Mutations in a minibinder against a Bacillota UPF0489 protein

The target is a UPF0489 domain-containing protein from Bacillota. Its site has two parts: a largely hydrophobic patch formed by strands, a helix and a loop, and a polar stretch where a glutamate-bearing strand leads into a helix rich in basic residues.

Target sequence: MTRTFTVPLFIIEEHHEAFFIWSYGYFNGFIRPFGNTLLHVDSHEDMGSTRLNASVDELADDLPAIYNYGYRELGIASFIIPAIYRGIINNYTYLCRYDAYCGKKIHQYVASWQSQGKYFETGEVKPLLRRRLESDNTQWGQYQFFSYQAIGITGQFITGQPLILDIDLDYFSCDNSLSSAKTKIEITEEAYLDFINNKYHPLRLMPAAAFSTGKEAERYYLYYTERQEEKDLKKVTADTIDKRINRFIDFLKNNNLKPGLINICRSRFSGYTPADQWKYIEDNLLAGLGTLYNLNITHINELEPFGEASIEKSV

Starting sequence of the 64-residue binder: GRKKYVDITPIKNEDDGTWDLYVRIEQRDGEIVDMHFLLPDEPATEIQVNAFQKTFSDAEIKVH

Modelled complex:
């Protein structure tokens, strides 16, 4: 006898709303309060962090409080790190559109140290432990461990934890190209001159990085970018959208995935999902998901009573 | 303002003799930059460690 698998599915308008949805999910028993796996299906990793005005440590475990906090403090690319810091997610997997990609699983941490939940520091566990062993009288601060991995669309994916399937429509077609963010680090004039006067400067020869230097006003900077292939972050045809959706549905089927919840982010106000394509993508994605699951669909506007009233856009 | 801090952590991979080089920079405004490189051997790693020390000579540097 074939069992029908029912999945709560939440349609959100912009991605920072997922922070509330994941809490709503554990309050309703769809996922655990902590220790969930996130499968992030997006043209962007959204693993950014910014300085916050209100501490995550002081955020009550209360749906109205969490609803308002997400809108007040979080951005569309900075909502996942706070969720990891709260312990909701401890396994992050980024689903790439590439066929046979299997990135190394990396053990990372999120900590706030003396910033008390207002600023988050991330890094790899291996060098942290090395530095801690070498420190006299250093106490281990409180931090959350998580694993990071990127995998391709034909990859194998298995989790023993409740699964959050986090989908952005811009995975299927994206209007805006993102260049790699350049990290800017202030350096001395001497370091700048040393770099520009030596065409074989050791930093120019680093295998996995692009270093450059520059002068801005009266200050000197080292710019750092990981070397990466061009991402295919551009608007595509309906035929390509169909192929991407079909391959994604095949991925879910071939891995026999049974999410505790699904959230679908439209990304239409930010403009990342093309204005003339978002409905086509959503309708076909929902049809495809409906072949695998019985969907119980809720739009974020139905959850507005948890927070303060938002001004609804009128036409 | 605040001091800049740089932690440089070279780690040998005993399995194949390659080296992981981790560089963590705390900027004066508190911003953290983390870098990670894979290098073929110890001499290549020492060259890069020295380059980072020279490039950030205005910082408080610790090599681990």
């Amino acid at each position: 006898m074939t069992r029908t698998f029912t999945v709560p599915l939440f349609i959100i308008e912009e991605h920072h709303e997922a922070f509330f949805i994941w809490s709503y999910g554990y309050f309703n028993g769809f996922i655990r309060p902590f220790g969930n796996t996130l499968l992030h299906v997006d043209s962007h990793e959204d693993m950014g962090s910014t300085r916050l005005n209100a501490s995550v440590d002081e955020l009550a475990d209360d749906l109205p409080a969490i609803y308002n906090y997400g809108y007040r403090e979080l951005g569309i690319a900075s909502f996942i790190i706070p969720a990891i810091y709260r312990g909701i997610i401890n396994n992050y997997t980024y689903l790439c559109r590439y066929d046979a990609y299997c990135g190394k699983k990396i053990h990372q941490y999120v900590a706030s140290w003396q910033s008390q939940g207002k600023y988050f520091e991330t890094g790899e566990v291996k060098p942290l432990l090395r530095r801690r062993l070498e420190s006299d009288n250093t106490q281990w601060g409180q931090y959350q461990f998580f694993s990071y991995q990127a995998i391709g669309i034909t990859g194998q994916f298995i989790t023993g934890q409740p699964l959050i399937l986090d989908i952005d429509l811009d995975y299927f077609s994206c209007d805006n190209s993102l260049s790699s963010a350049k990290t800017k680090i202030e350096i001395t004039e001497e370091a700048y001159l040393d770099f520009i006067n030596n065409k074989y400067h050791p930093l120019r020869l680093m295998p996995a990085a692009a270093f450059s230097t520059g002068k801005e006003a009266e200050r000197y900077y080292l710019y750092y970018t990981e070397r990466q292939e061009e991402k295919d972050l551009k608007k595509v045809t309906a035929d390509t959208i169909d192929k991407r959706i079909n391959r994604f549905i095949d991925f879910l089927k071939n891995n026999n995935l049974k999410p505790g919840l699904i959230n679908i982010c439209r990304s239409r106000f930010s403009g990342y999902t093309p204005a003339d394509q978002w409905k086509y993508i959503e309708d076909n994605l929902l049809a495809g998901l409906g072949t695998l699951y019985n969907l119980n669909i809720t739009h974020i506007n139905e959850l507005e009573p948890f927070g303060e009233a938002s001004i609804e856009k009128s036409v | 303002g605040r001091k800049k801090y740089v932690d440089i952590t070279p780690i040998k991979n005993e399995d194949d003799g390659t080296w992981d080089l981790y560089v963590r920079i705390e900027q004066r405004d508190g911003e953290i930059v983390d870098m990670h490189f894979l290098l073929p051997d110890e001499p290549a790693t020492e060259i890069q460690v020295n380059a980072f020390q020279k490039t950030f000579s205005d910082a408080e540097i610790k090599v681990h």

All structures and binding effects described here are computed predictions, not experimental findings.

At the start, binder Met35, Phe37, Phe52 and Phe56 cover the hydrophobic patch, which includes target Ile185, Leu203, Met206, Phe211 and Tyr224. The binder's first two strands and C-terminus meet the polar stretch, from target Glu121 to Glu134. Each step mutates the running best and is compared with it.

Step 1 changes isoleucine 11 to proline and histidine 64 to lysine. Ile11 rests against target Lys126, while His64 contacts target Arg131 and hydrogen-bonds to Arg130 and Glu134. The variant should bind far less tightly than the running best. It cannot be placed reliably on the target. Proline may disrupt the first strand, but the effects of the two mutations cannot be separated.

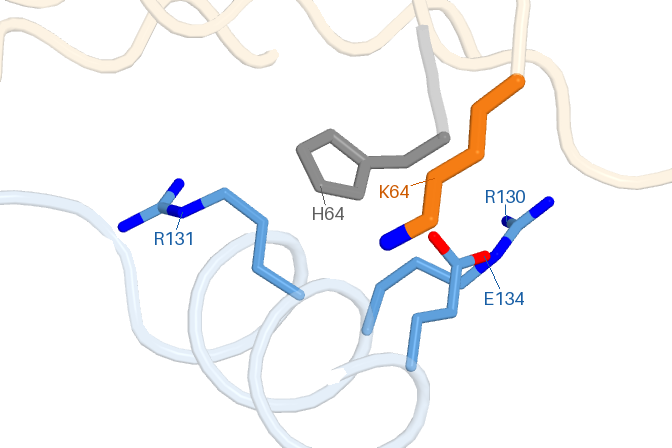
Histidine 64 to lysine, overlaid on the earlier pose, with the old side chain gray, the new one orange and target Arg130, Arg131 and Glu134 blue. The close-ups each come from a single predicted structure, whose polar contacts are dashed; the discussion ignores those that don't recur across predictions.

Step 2 changes phenylalanine 52 to aspartate in the binder's helix, where the ring lies against target Leu203, Met206 and Phe211. Predicted binding is sharply reduced, and no dependable bound arrangement emerges. The likely cause is the cost of burying a charge among nonpolar side chains while losing the ring's packing.

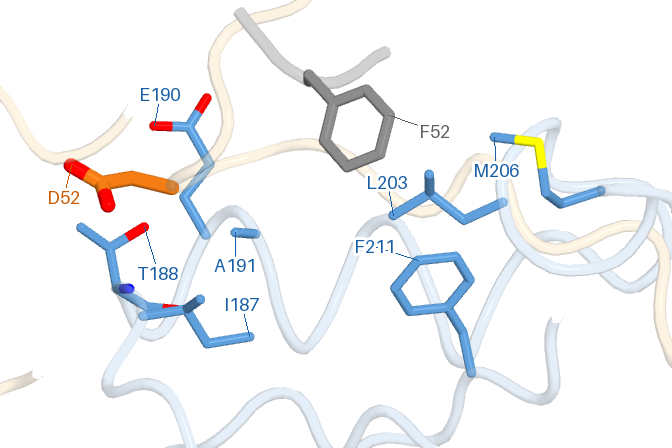
Phenylalanine 52 to aspartate, overlaid on the earlier pose, with target residues including Leu203, Met206 and Phe211.

Step 3 changes glutamine 48 to leucine. This helix residue touches target Pro202 and Met206 and hydrogen-bonds to the Pro202 backbone. In the predictions, the mutation appears neutral, and it is not kept. Leucine holds only the Met206 contact, and some contacts elsewhere lapse, suggesting that the hydrogen bond is dispensable.

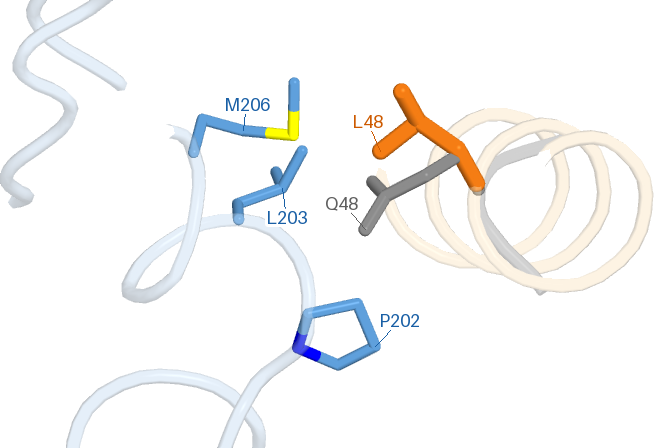
Glutamine 48 to leucine, with target Pro202, Leu203 and Met206.

Step 4 changes lysine 4 to tyrosine in the first strand, where the lysine hydrogen-bonds to the backbone of target Glu186. The modelled interaction keeps roughly the strength of the running best, which stays in place. Tyrosine only grazes target Ile185 and Glu186, and binder Gln27 also loses its bond to Glu186, so these bonds probably contribute little.

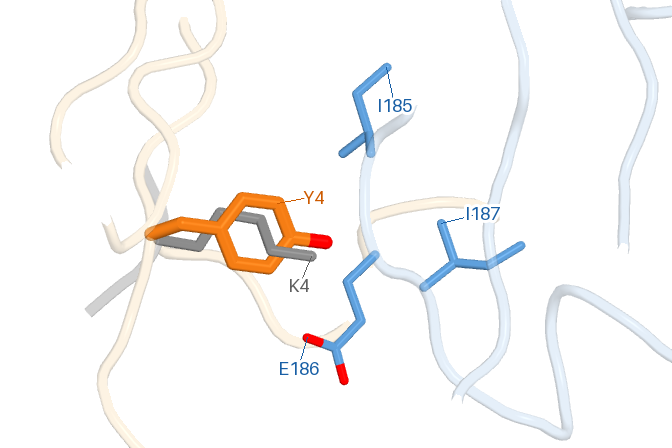
Lysine 4 to tyrosine, with target Ile185, Glu186 and Ile187.

Step 5 changes lysine 4 to glutamate and tyrosine 22 to histidine. Lys4 bonds to target Glu186, while Tyr22, in the second strand, hydrogen-bonds to target Glu124 and leans on Pro127. This variant is expected to bind less tightly. Glu4 scarcely reaches the target, His22 makes no lasting contact, and the binder shifts, drawing its Asp7 and Thr9 off the basic helix. Since position 4 tolerated tyrosine, losing Tyr22 may matter more, although a negative charge near target Glu186 could also hurt.

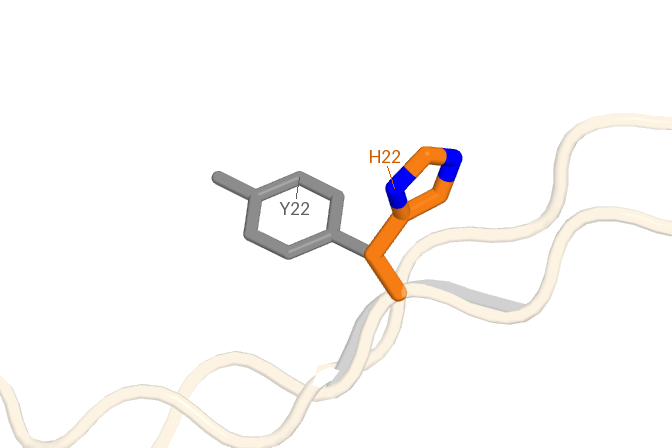
Tyrosine 22 to histidine, with the earlier binder overlaid on the new pose and no target residue near enough to draw.

Step 6 changes aspartate 20 to glycine and phenylalanine 56 to tryptophan. Asp20, in the second strand, forms a salt bridge with target Lys126, and the loop residue Phe56 sits against target Ile185, Ile187 and Leu222. Computed binding is reduced. Trp56 keeps those neighbours and adds a hydrogen bond to the target Glu186 backbone, but the salt bridge disappears and the binder shifts, again losing its Asp7 and Thr9 contacts. The missing charge, a more flexible strand or the larger ring could each be responsible.

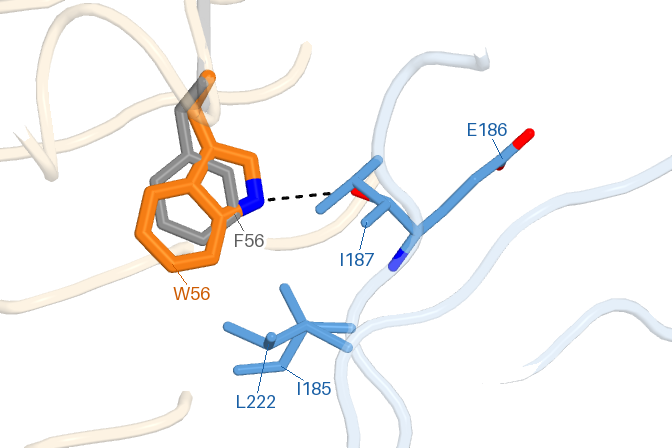
Phenylalanine 56 to tryptophan, with the earlier binder overlaid on the new pose beside target Ile185, Glu186, Ile187 and Leu222.

Step 7 changes threonine 9 to alanine and glutamate 31 to leucine. Thr9, in the first strand, contacts target Pro127 and Arg130, while Glu31, in the third, brushes target Tyr119. The pair appears neutral in the model and is not retained. Neither new residue holds a contact, and the binder moves, detaching its Asp7, Ile11 and Asp20. The contacts do not explain why these losses are tolerated.

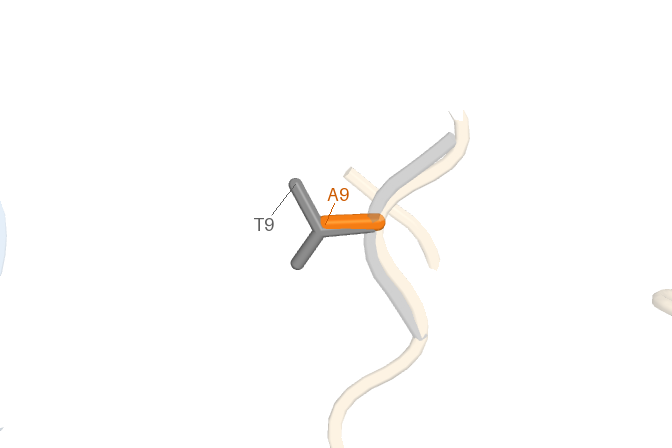
Threonine 9 to alanine, with the earlier binder overlaid on the new pose and no target residue near enough to draw.

Step 8 changes isoleucine 11 to tryptophan and methionine 35 to tryptophan. Ile11 touches target Lys126, and Met35, in the third strand, meets target Phe211 and Tyr224. The predicted interaction gains strength, and both mutations are carried forward. Each tryptophan keeps the earlier contacts, with Trp11 also reaching target Arg130 and Trp35 reaching target Ile185, although binder Gln27 loses its bond to target Glu186. The broad rings plausibly cover more nonpolar surface, but neither can be credited alone.

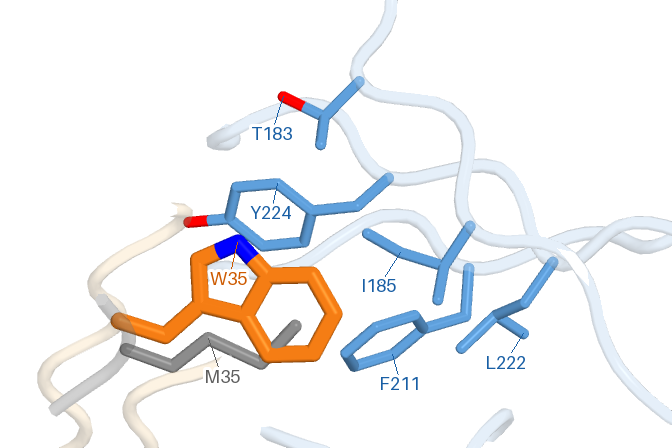
Methionine 35 to tryptophan, with target Thr183, Ile185, Phe211, Leu222 and Tyr224.

Step 9 changes aspartate 16 to glutamine, at a loop position with no persistent target contact. The variant should bind about as well as the running best, and it is set aside. Glutamine merely skims target Lys104, probably too lightly to matter.

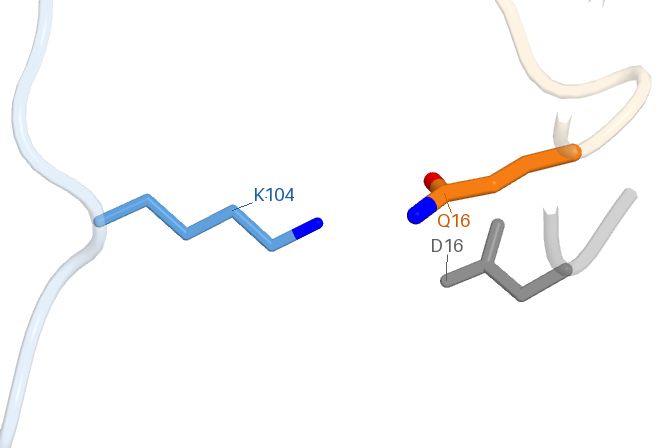
Aspartate 16 to glutamine, with target Lys104.

Step 10 changes histidine 64 to arginine. The terminal histidine lies against target Arg130, Arg131 and Glu134, hydrogen-bonding to Glu134 and, through its own backbone, to Arg130. Predicted binding improves, and the mutation joins the running best. Arginine keeps these partners and now forms a salt bridge with Glu134, while binder Tyr22 gains contact with target Lys126. The charge pair is a likely reason. Lysine might have offered it too, but in step 1 it came with a proline that could have masked any benefit.

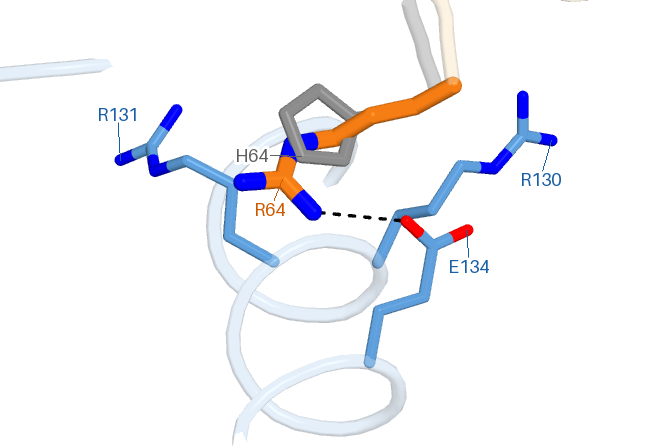
Histidine 64 to arginine, with target Arg130, Arg131 and Glu134.

Step 11 changes phenylalanine 52 to glutamine, replacing the helix ring that meets target Leu203, Met206 and Phe211. In the model, this appears to compromise binding severely, leaving the binder without a well-defined placement. Because glutamine is uncharged, the loss of hydrophobic packing probably explains both this result and that of aspartate better than charge alone.

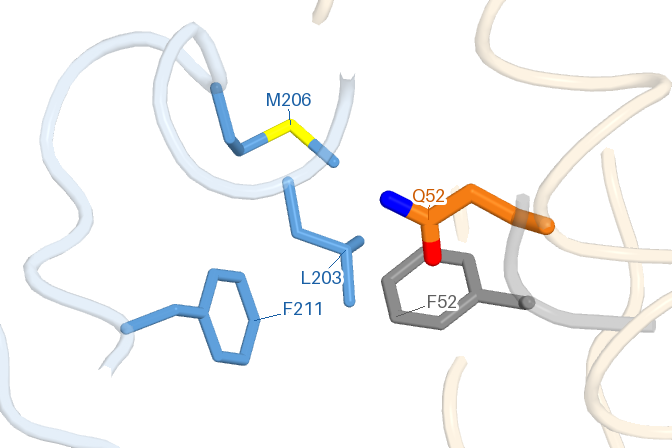
Phenylalanine 52 to glutamine, overlaid on the earlier pose, with target Leu203, Met206 and Phe211.

Step 12 changes aspartate 34 to asparagine in the third strand, where the aspartate only lightly meets target Thr122 and Gly123. The computed interaction gains strength, and the mutation is kept. Asn34 hydrogen-bonds to target Glu121 and the Thr122 backbone and settles against Gly123. Binder Ile32 also engages target Tyr119 and Glu121, and binder Arg24 meets target Arg131. The amide probably suits this acidic strand because it can donate hydrogen bonds and carries no repelling charge.

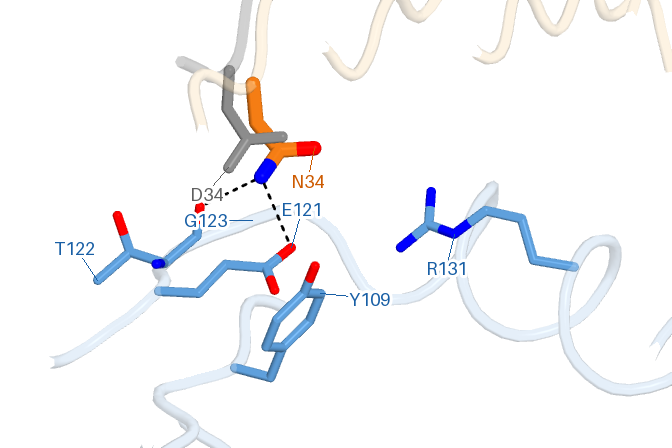
Aspartate 34 to asparagine, with target Tyr109, Glu121, Thr122, Gly123 and Arg131.

Step 13 changes serine 57 to aspartate, in a loop where the serine just reaches target Thr188. The variant is predicted to bind far less tightly than the running best. Aspartate gains a hydrogen bond to Thr188 but lies near target Glu190. Elsewhere, binder Asn34 loses its bond to target Glu121, and target Arg131 loses packing with binder Asp7 and Arg24 while coming near binder Arg64. Repulsion between like charges may outweigh the added contacts.

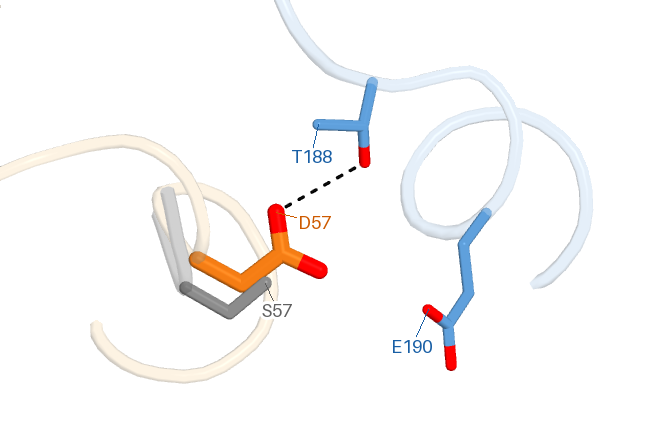
Serine 57 to aspartate, with target Thr188 and Glu190.

Step 14 changes leucine 39 to glutamate in the third strand, where the leucine rests on target Met206 and Pro207. Modelled binding is greatly reduced, and no convincing complex forms. A carboxylate is probably a poor partner for these nonpolar loop residues.

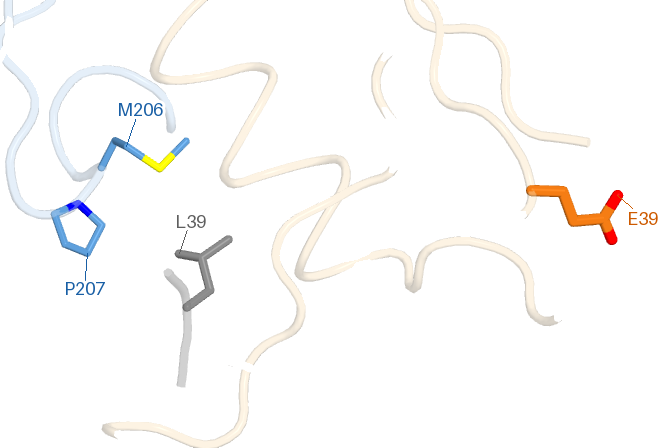
Leucine 39 to glutamate, overlaid on the earlier pose, with target Met206 and Pro207.

The best design overall comes from step 12 and carries Trp11, Asn34, Trp35 and Arg64. It is predicted to bind far better than the starting design, with a confidently modelled interface.

Final sequence: GRKKYVDITPWKNEDDGTWDLYVRIEQRDGEIVNWHFLLPDEPATEIQVNAFQKTFSDAEIKVR

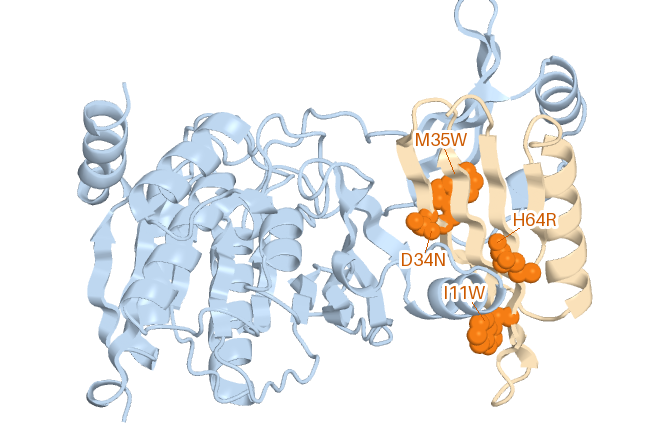
The final complex, with the target pale blue, the binder pale orange and side chains that differ from the start as orange spheres.

On the hydrophobic patch, the predictions favor large nonpolar side chains. The clearest cases are binder Phe52, against target Leu203, Met206 and Phe211, and binder Leu39, against target Met206 and Pro207. Binder Phe37 and Phe56 extend this surface, and tryptophans at positions 11 and 35 are favored as a pair, one on each part of the site. Along the polar stretch, the predictions favor a neutral hydrogen-bond donor at position 34 facing target Glu121, arginine at position 64 facing target Glu134, and possibly retention of binder Tyr22. Positions 4, 16 and 48 each tolerate a substitution without predicted gain. The changes to avoid are polar residues at position 52, negative charge at positions 34, 39 and 57, and probably proline in place of residue 11.